An arginine on one of the target's helices stands out in this site, offering a binder both a long hydrocarbon stem to lean against and a charged tip to pair with. The target is a DUF2520 domain-containing protein from Robiginitalea, possibly just one domain of it, and the binder is a 66-residue minibinder that meets it with two helices. Nothing here comes from a binding experiment: every structure and every outcome is a prediction.

Target sequence: MIRILLIGSGNLAYRLSGALEQSKGVRLVGLRARDPEKLSGFPGAAPRSGLDEPAPDADICLLAVADRAIGDVAAGLKGSPALVVHCSGAQPLATLKGTSRHGVFYPLQTFSRDREVSLAGIPVLTEAGRPEDLALLNKLANAMGCSPQPANSDKRLALHLAAVFVNNFTNHMVYLGESVASGSGLDKDLLRPLLRETLAKLESLGPREAQTGPARRGDTATLAKHRELLRGKPAAAIYDQITESIISTYETEL

Starting binder: MTKREQADIYRRMQKRVARVLKRAKAAGGPDAPARIAKLRTMLRDLNDIRIQLEEDAEIQERRARQ

Here is the predicted structure of the unmutated complex.
């Protein structure tokens, strides 16, 4: 039985609390936040409290907080016998160096309060200062139905950067495409079947083979027509940079 | 990103296509005339886009001085 003290009140904390409540061999023994009123909607019966109250005994203190808060929250856990763990893709393990036992538990997924996402099979990047503590984090990931992936801080940062391209930048491209459609008086929802096919094609062919469009073909006449439609709009600069990158990637096919 | 910086993107693309054109002329082959014609069209179109961006930058800079 792994006893977990979960600290945080954001999207990640909320989804981790639900996953922990449903996991066998894991017990959520407390939920903590700077503002404990933000914990009222969290599932389960674990005691809610502020950071200044006595904490229950735990095997792991899981810090699902903003990156800038990790240091301050960890300072309040100085002297704790628990494994103190943050969930950041970007912050090094060394951010927790003031604690006796420390680690990282980084789920590679996007979380929100209004959309449930299964954790089954998702990668969790794990890191710890001691082999037995890394084994404990990998055991936690397995108990939650996740796929533990031991990785040092440098590799985790590289994967976090990759995730920003795959998730956040992809979302922004969809936003820009919808803005172009709406700006021309078209229903942006017309793009939904195309978006679904784009993702399906990426999975089956991979992105290098799946790419199409005027930049790959060297169709500069179409590029000129698109540029005219984008004239004076902030998206024009993004269009230009992406077009250059695609032409460069497929130069040998020109 | 400024209009002048955007024009530099197109200048870099022109340099890349010009290198491809040089290689296509040197390689030859039965498809070379069609390929060379396409590459020349690409260079003209990229140049026209770059020039339009430079003209837009001049207009924007003039307005900022007023």
């Amino acid at each position: 039985m792994i006893r977990i003290l979960l600290i945080g009140s954001g999207n990640l904390a909320y989804r981790l609390s639900g996953a922990l409540e449903q996991s066998k061999g894991v017990r959520l023994v407390g939920l903590r936040a700077r503002d404990p009123e933000k914990l009222s909607g969290f599932p389960g019966a674990a005691p809610r409290s502020g950071l200044d109250e006595p904490a229950p005994d735990a095997d792991i203190c899981l810090l699902a907080v903003a990156d800038r808060a990790i240091g301050d929250v960890a300072a309040g856990l100085k002297g704790s016998p628990a494994l103190v763990v943050h969930c950041s893709g970007a912050q090094p393990l060394a951010t927790l160096k003031g604690t006796s036992r420390h680690g990282v538990f980084y789920p590679l997924q996007t979380f929100s309060r209004d959309r449930e996402v299964s954790l089954a099979g998702i990668p969790v990047l794990t890191e710890a200062g001691r082999p037995e503590d890394l084994a404990l984090l990998n055991k936690l990931a397995n108990a939650m139905g996740c796929s533990p992936q031991p990785a040092n801080s440098d590799k985790r940062l590289a994967l976090h950067l990759a995730a920003v391209f795959v998730n956040n930048f992809t979302n922004h491209m969809v936003y820009l495409g919808e803005s172009v459609a709406s700006g021309s008086g078209l229903d942006k929802d017309l793009l939904r079947p195309l978006l679904r096919e784009t993702l399906a094609k990426l999975e089956s062919l991979g992105p290098r083979e799946a790419q199409t469009g005027p930049a790959r073909r060297g169709d500069t006449a179409t590029l000129a027509k698109h540029r005219e439609l984008l004239r004076g709009k902030p998206a024009a600069a993004i269009y230009d940079q992406i077009t250059e990158s695609i032409i460069s990637t497929y130069e040998t096919e020109l | 990103m400024t209009k002048r910086e955007q024009a530099d993107i197109y200048r870099r693309m022109q340099k890349r296509v010009a290198r491809v054109l040089k290689r296509a002329k040197a390689a030859g082959g039965p498809d070379a005339p069609a390929r060379i014609a396409k590459l020349r069209t690409m260079l003209r179109d990229l140049n026209d886009i770059r020039i339009q961006l430079e003209e837009d930058a001049e207009i924007q800079e003039r307005r900022a001085r007023q």

That arginine is the target's R227. Binder helix 1 runs along the target from A237 to L254, past the acidic D240, E244 and E251, while helix 2 covers the stretch from R217 to R231. Each variant is compared with the parent sequence, meaning the best design up to that point.

## Y10R and D56S

When Y10R and D56S are introduced into the parent sequence, predicted binding is greatly weakened. In helix 1, the binder's Y10 lies against the target's R227 and D240 and hydrogen bonds to D240. In helix 2, D56 forms a salt bridge with the target's R231. The variant cannot be placed reliably, so its contacts are unknown. Arginine would bring positive charge close to R227, and serine cannot keep the salt bridge, but either edit could be responsible.

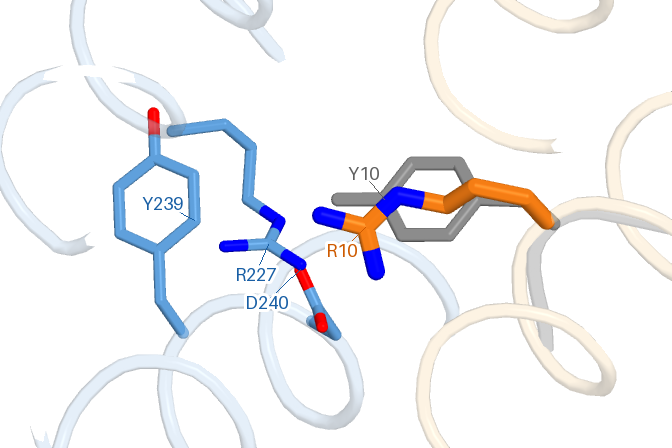
Y10R laid onto the earlier design's pose, with the old side chain in gray, the new one in orange, and the target's R227, Y239 and D240 in blue. Here and below, any dashes link polar atoms that lie close in one sampled model; the text counts only contacts that most of the models share.

## L53F

In the presence of L53F, modelled binding appears diminished. Leucine and phenylalanine at this helix 2 position both rest against the target's R227, so the ring finds no new partner. Elsewhere, the binder's Q6 leaves the target's A237 and hydrogen bonds to D240. That small rearrangement does not clearly explain the loss.

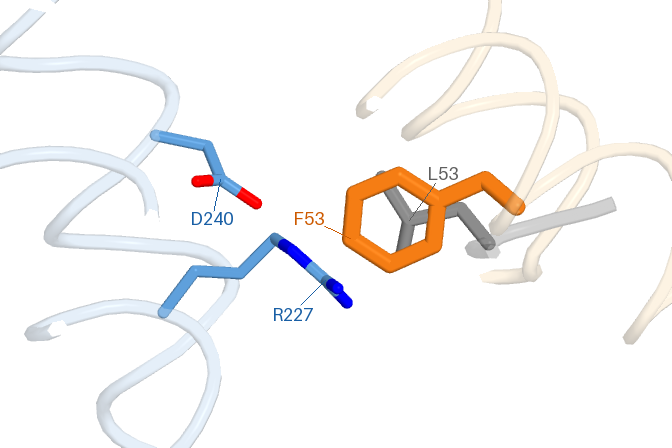
L53F beside the target's R227 and D240.

## I9K

Taken alone, the I9K variant may well bind far less tightly than the parent sequence, according to the prediction. The binder's I9, in helix 1, nestles against the target's D240, Q241 and E244. Lysine might seem a natural partner for those acids, yet no dependable pose emerges. The likely lesson is that this spot needs compact nonpolar packing more than a complementary charge.

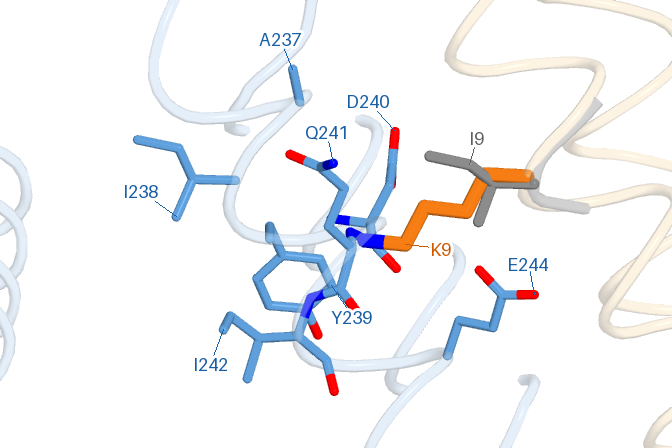
I9K laid onto the earlier design's pose, with target residues including D240, Q241 and E244.

## I9P

Introducing I9P is expected to lower binding sharply. Proline keeps the contact with the target's E244 but loses D240 and Q241. The damage spreads, as the binder's M1 loses Q241, Q6 loses A237 and V20 loses L254. Proline lacks a backbone NH and may distort helix 1, and like lysine it probably cannot reproduce isoleucine's fit.

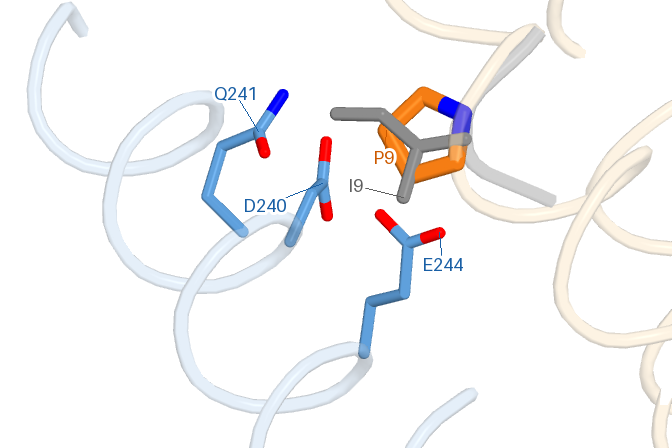
I9P with the target's D240, Q241 and E244.

## Y10F and R35L

When Y10F and R35L enter the parent sequence together, computed binding is much weaker. Phenylalanine keeps the ring of the binder's Y10 but lacks the hydroxyl for bonding to the target's D240. Leucine cannot replace the hydrogen bond from R35, in helix 2, to the backbone of the target's L254. The pose is too uncertain to read, so the hydroxyl is a suspect but cannot be singled out.

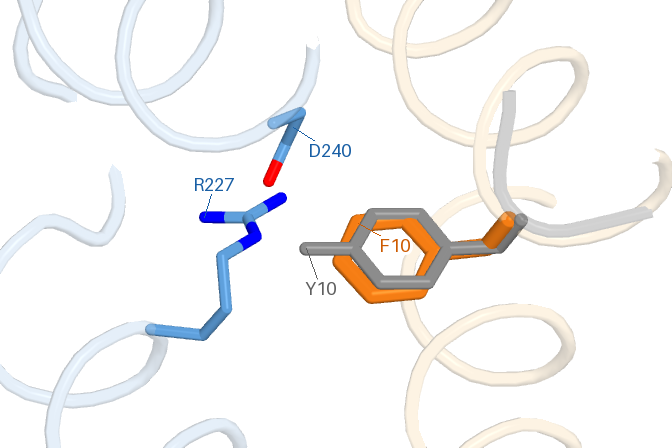
Y10F laid onto the earlier design's pose, near the target's R227 and D240.

## Q6N

With Q6N present, predicted binding appears reduced. Near the start of helix 1, the old glutamine and the new asparagine both touch the target's A237, so the contacts leave the result unexplained. Asparagine has a shorter reach and is generally less comfortable in a helix, and either could contribute.

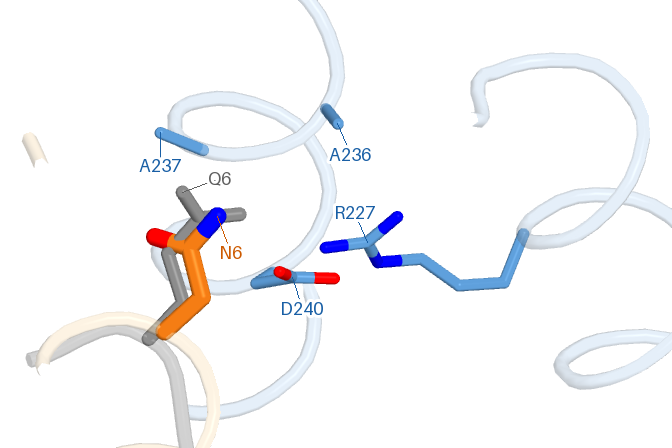
Q6N with the target's R227, A236, A237 and D240.

## R16L

On its own, R16L may well leave the binder holding far less tightly than the parent sequence in the model. The binder's R16, in helix 1, lies along the target's I247, S248 and E251, hydrogen bonding to S248 and forming a salt bridge with E251. Leucine could supply nonpolar surface but neither polar interaction, and the variant settles into no trustworthy pose. This suggests that the charged tip matters as well as the stem.

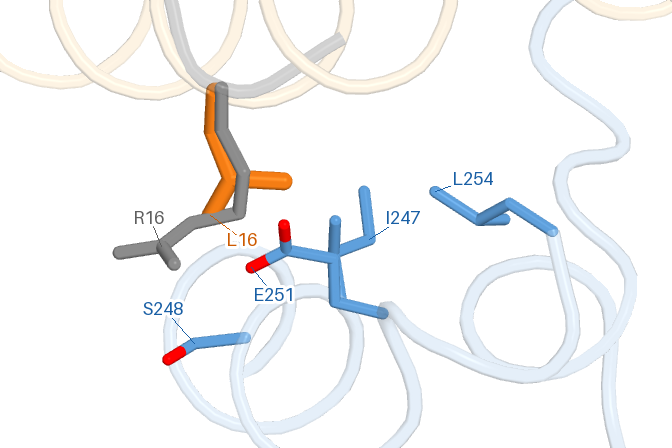
R16L laid onto the earlier design's pose, with the target's I247, S248, E251 and L254.

## M1N and K38N

Introducing M1N and K38N is predicted to lower binding. The binder's M1, just ahead of helix 1, covers the target's A237 and Q241, while K38 in helix 2 hydrogen bonds to the backbone of R217. Neither asparagine keeps a lasting contact, perhaps because both are too short. A new hydrogen bond from the binder's Q6 to D240 does not compensate, and the cost cannot be divided between the edits.

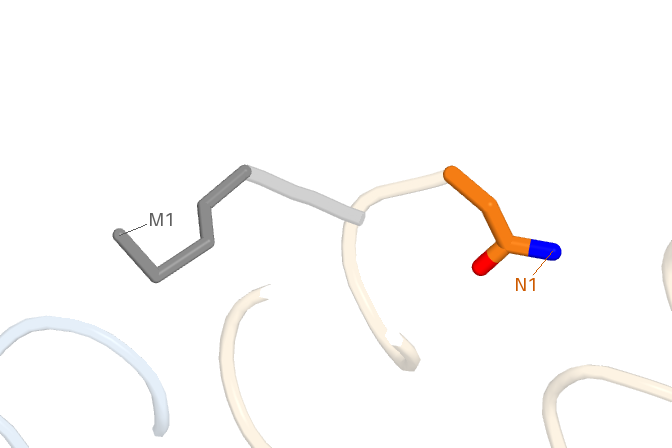
M1N with the old binder laid onto the new pose, where no target residue is close enough to be drawn.

## K3Y

When K3Y is introduced into the parent sequence, predicted binding is improved. The binder's K3, at the start of helix 1, has no persistent contact, and tyrosine only grazes G232 in a target loop. So light a touch hardly explains the gain, although removing a positive charge near the target's R231 might help. K3Y is carried forward into the parent sequence.

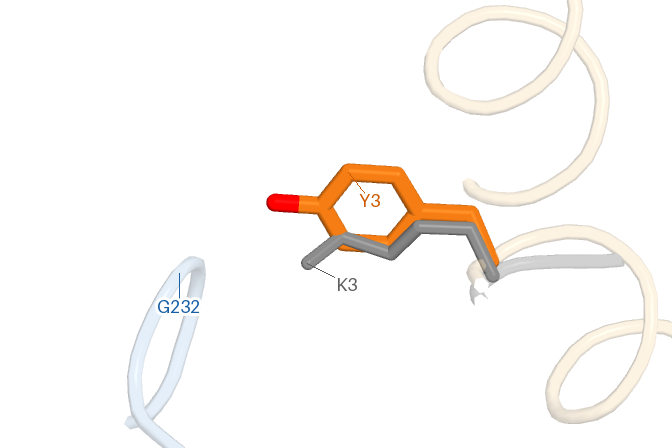
K3Y near the target's G232.

## L53W

In the presence of L53W, modelled binding appears essentially unaffected. Tryptophan keeps leucine's contact with the target's R227, reaches A236 and hydrogen bonds to D240. The binder's I49 and the backbone of Q52 also engage R227, while Q6 switches its hydrogen bond from R227 to D240. These additions may offset a cost of fitting a large ring here, which phenylalanine, with no hydrogen bond donor, could not do. The parent sequence keeps L53.

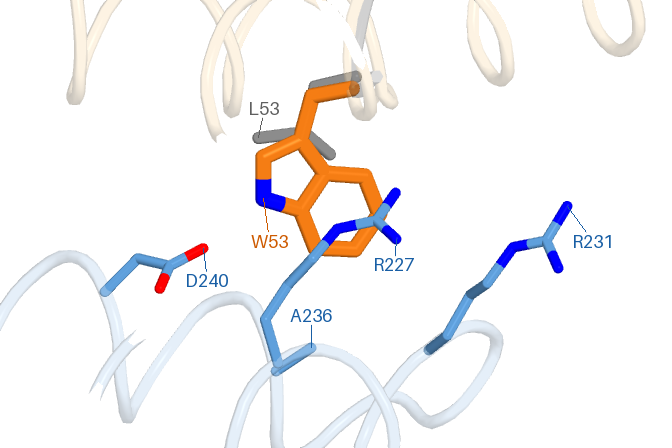
L53W among the target's R227, R231, A236 and D240.

## Y10N

Taken alone, the Y10N variant may well bind much more weakly than the parent sequence, the prediction says. Asparagine can form hydrogen bonds, but it lacks the length and flat face that the binder's Y10 presents to the target's R227 and D240. No credible pose is found. This variant isolates position 10, and it fits with the arginine and phenylalanine variants in suggesting a need for both ring and hydroxyl.

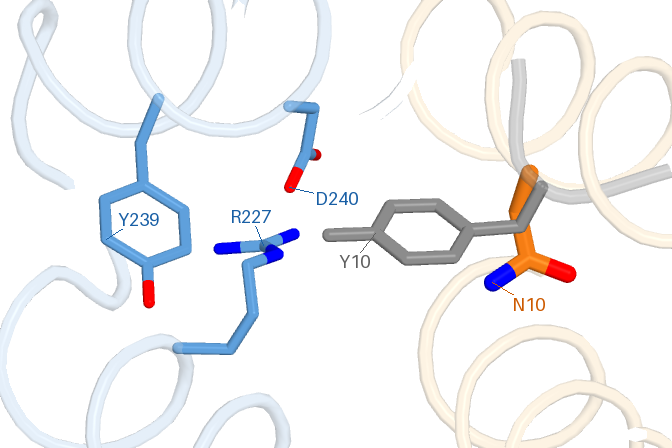
Y10N with the target's R227, Y239 and D240.

## V20Q and L53I

Introducing V20Q and L53I is expected to raise binding. In helix 1, the binder's V20 touches the target's E251 and L254, whereas glutamine lies against E251 and T252 and hydrogen bonds to E251, a sensible match for this polar patch. I53 stays on the target's R227, where the binder's I49 now joins it. The binder's M13 takes over the I247 contact from R16, and R23 loses its salt bridge with E251. This comparison cannot apportion the credit, and both edits are carried forward.

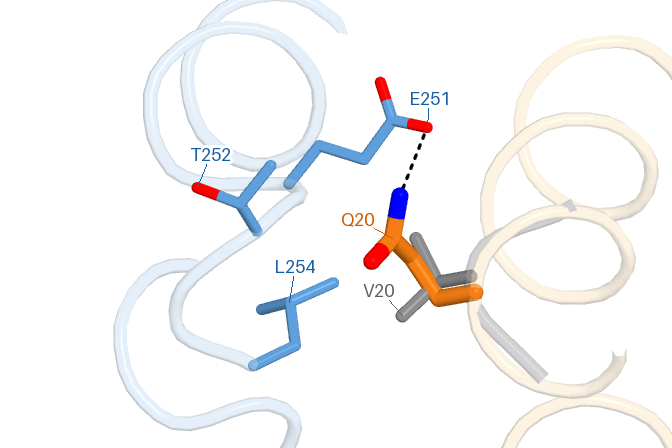
V20Q with the target's E251, T252 and L254.

## K38V and Q52N

When K38V and Q52N are made in the parent sequence, computed binding is weakened. Both sit in helix 2. Valine cannot make the hydrogen bond from the binder's K38 to the backbone of the target's R217, and N52 only brushes R231, which Q52 rests against. Both variants that replace K38 do worse, though each carries a second edit.

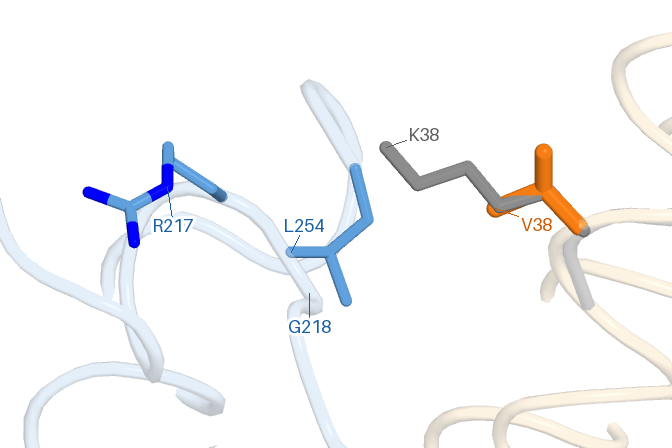
K38V near the target's R217, G218 and L254.

## R23A and M42N

With R23A and M42N present, predicted binding appears greatly diminished. Alanine gives up only a faint touch between the binder's R23, in helix 1, and the target's T252. The binder's M42, in helix 2, spans the target's G218, T220 and L254, while asparagine keeps just T220, adding a hydrogen bond to it.

The binder's R12 also loses its packing against E244, and R16 and Q20 lose their hydrogen bonds to S248 and E251. New salt bridges from R16 to E244 and from the binder's E55 to R231 do not rescue the variant. Losing methionine's nonpolar bulk is the more plausible cause, but neither edit is tested separately.

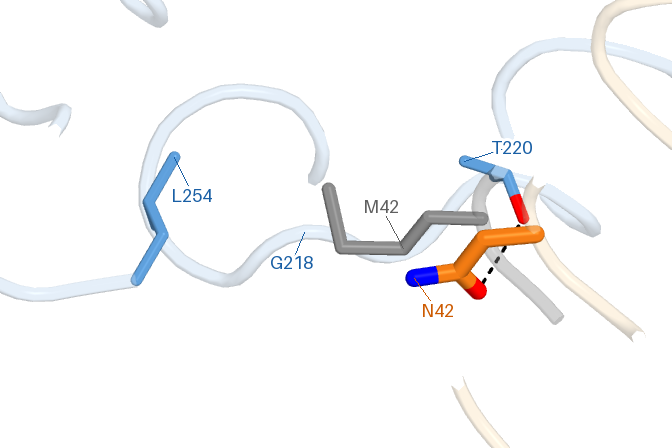
M42N with the target's G218, T220 and L254.

## Q52A

By itself, the Q52A variant may well bind about as tightly as the parent sequence in the model. Alanine drops the contact between the binder's Q52 and the target's R231, so that contact seems dispensable. This points toward K38V in the earlier pair, although asparagine at 52, which suits a helix less than alanine does, could have its own cost. The parent sequence keeps Q52.

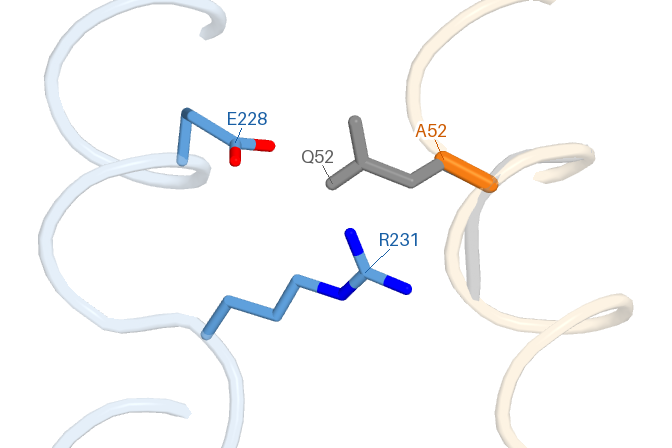
Q52A near the target's E228 and R231.

## I53L

Introducing I53L is predicted to lower binding. Both side chains touch the target's R227, but with leucine restored the binder's I49 loses R227 and Y10 gains it. This reversal isolates position 53 and shows that isoleucine contributes, perhaps because its branch near the backbone helps I49 and R227 fit together. What V20Q adds alone remains unsettled.

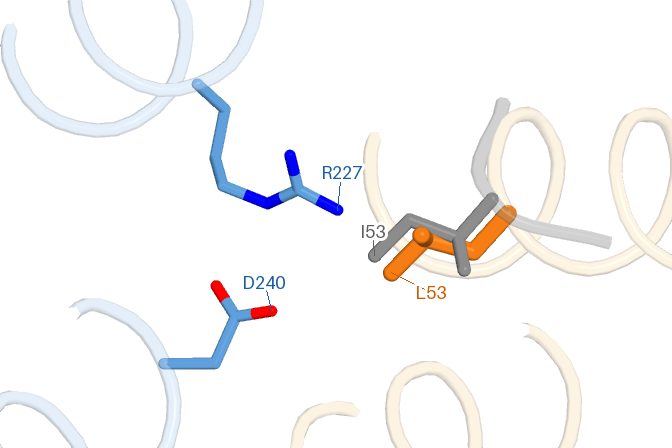
I53L beside the target's R227 and D240.

## I53D

When I53D is introduced into the parent sequence, modelled binding is weakened. Aspartate trades isoleucine's packing against the target's R227 for a salt bridge, but also lands close to the like charge of D240. The binder's Y10 gains packing and a hydrogen bond with R227, Q6 shifts its hydrogen bond from R227 to D240, and I9 loses Q241. Repulsion and lost nonpolar contact probably outweigh the new pairing.

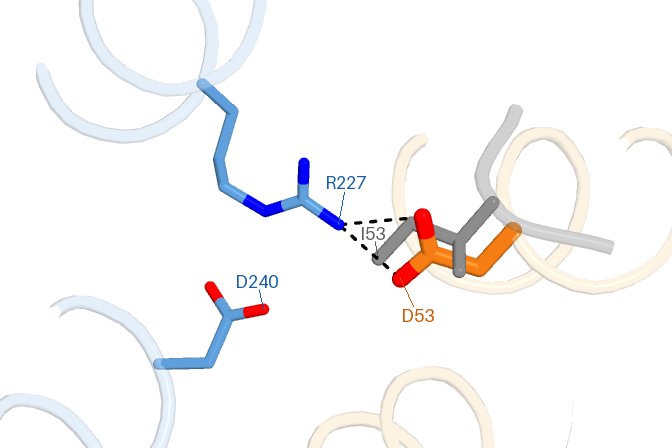
I53D with the target's R227 and D240.

## What the predictions favor

The best design overall carries K3Y, V20Q and L53I. It is predicted to bind better than the starting binder, with a confidently modelled interface.

Final binder: MTYREQADIYRRMQKRVARQLKRAKAAGGPDAPARIAKLRTMLRDLNDIRIQIEEDAEIQERRARQ

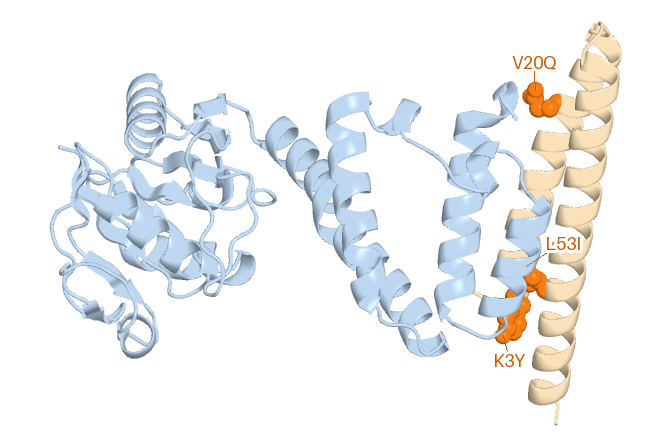
The whole final complex, with the target in pale blue, the binder in pale orange and the side chains that differ from the start as orange spheres.

On binder helix 1, the predictions favor a compact nonpolar I9 against the target's D240, Q241 and E244, a tyrosine at 10 bonding to D240, and an arginine at 16 reaching S248 and E251. Single edits at each of these positions bring large predicted losses. Glutamine is preferred to asparagine at 6, and tyrosine to lysine at 3, for less clear reasons. The binder's R12 and M13 flank the target's E244, and R19 and Q20 meet E251, though none is tested alone.

On helix 2, the predictions favor isoleucine at 53, packing with I49 against the target's R227. Paired edits suggest keeping the binder's M42 across G218, T220 and L254, and K38 within reach of the R217 backbone. D45 bonds to the target's T220 and D56 pairs with R231, while position 52 tolerates alanine.

The changes to avoid are proline within helix 1, short replacements for the long side chains that reach the target, and extra bulk at 53, which brings no predicted gain. Above all, the predictions argue against swapping good packing for a charge just because an opposite charge is nearby, since neither lysine at 9 nor aspartate at 53 matches the isoleucine it replaces.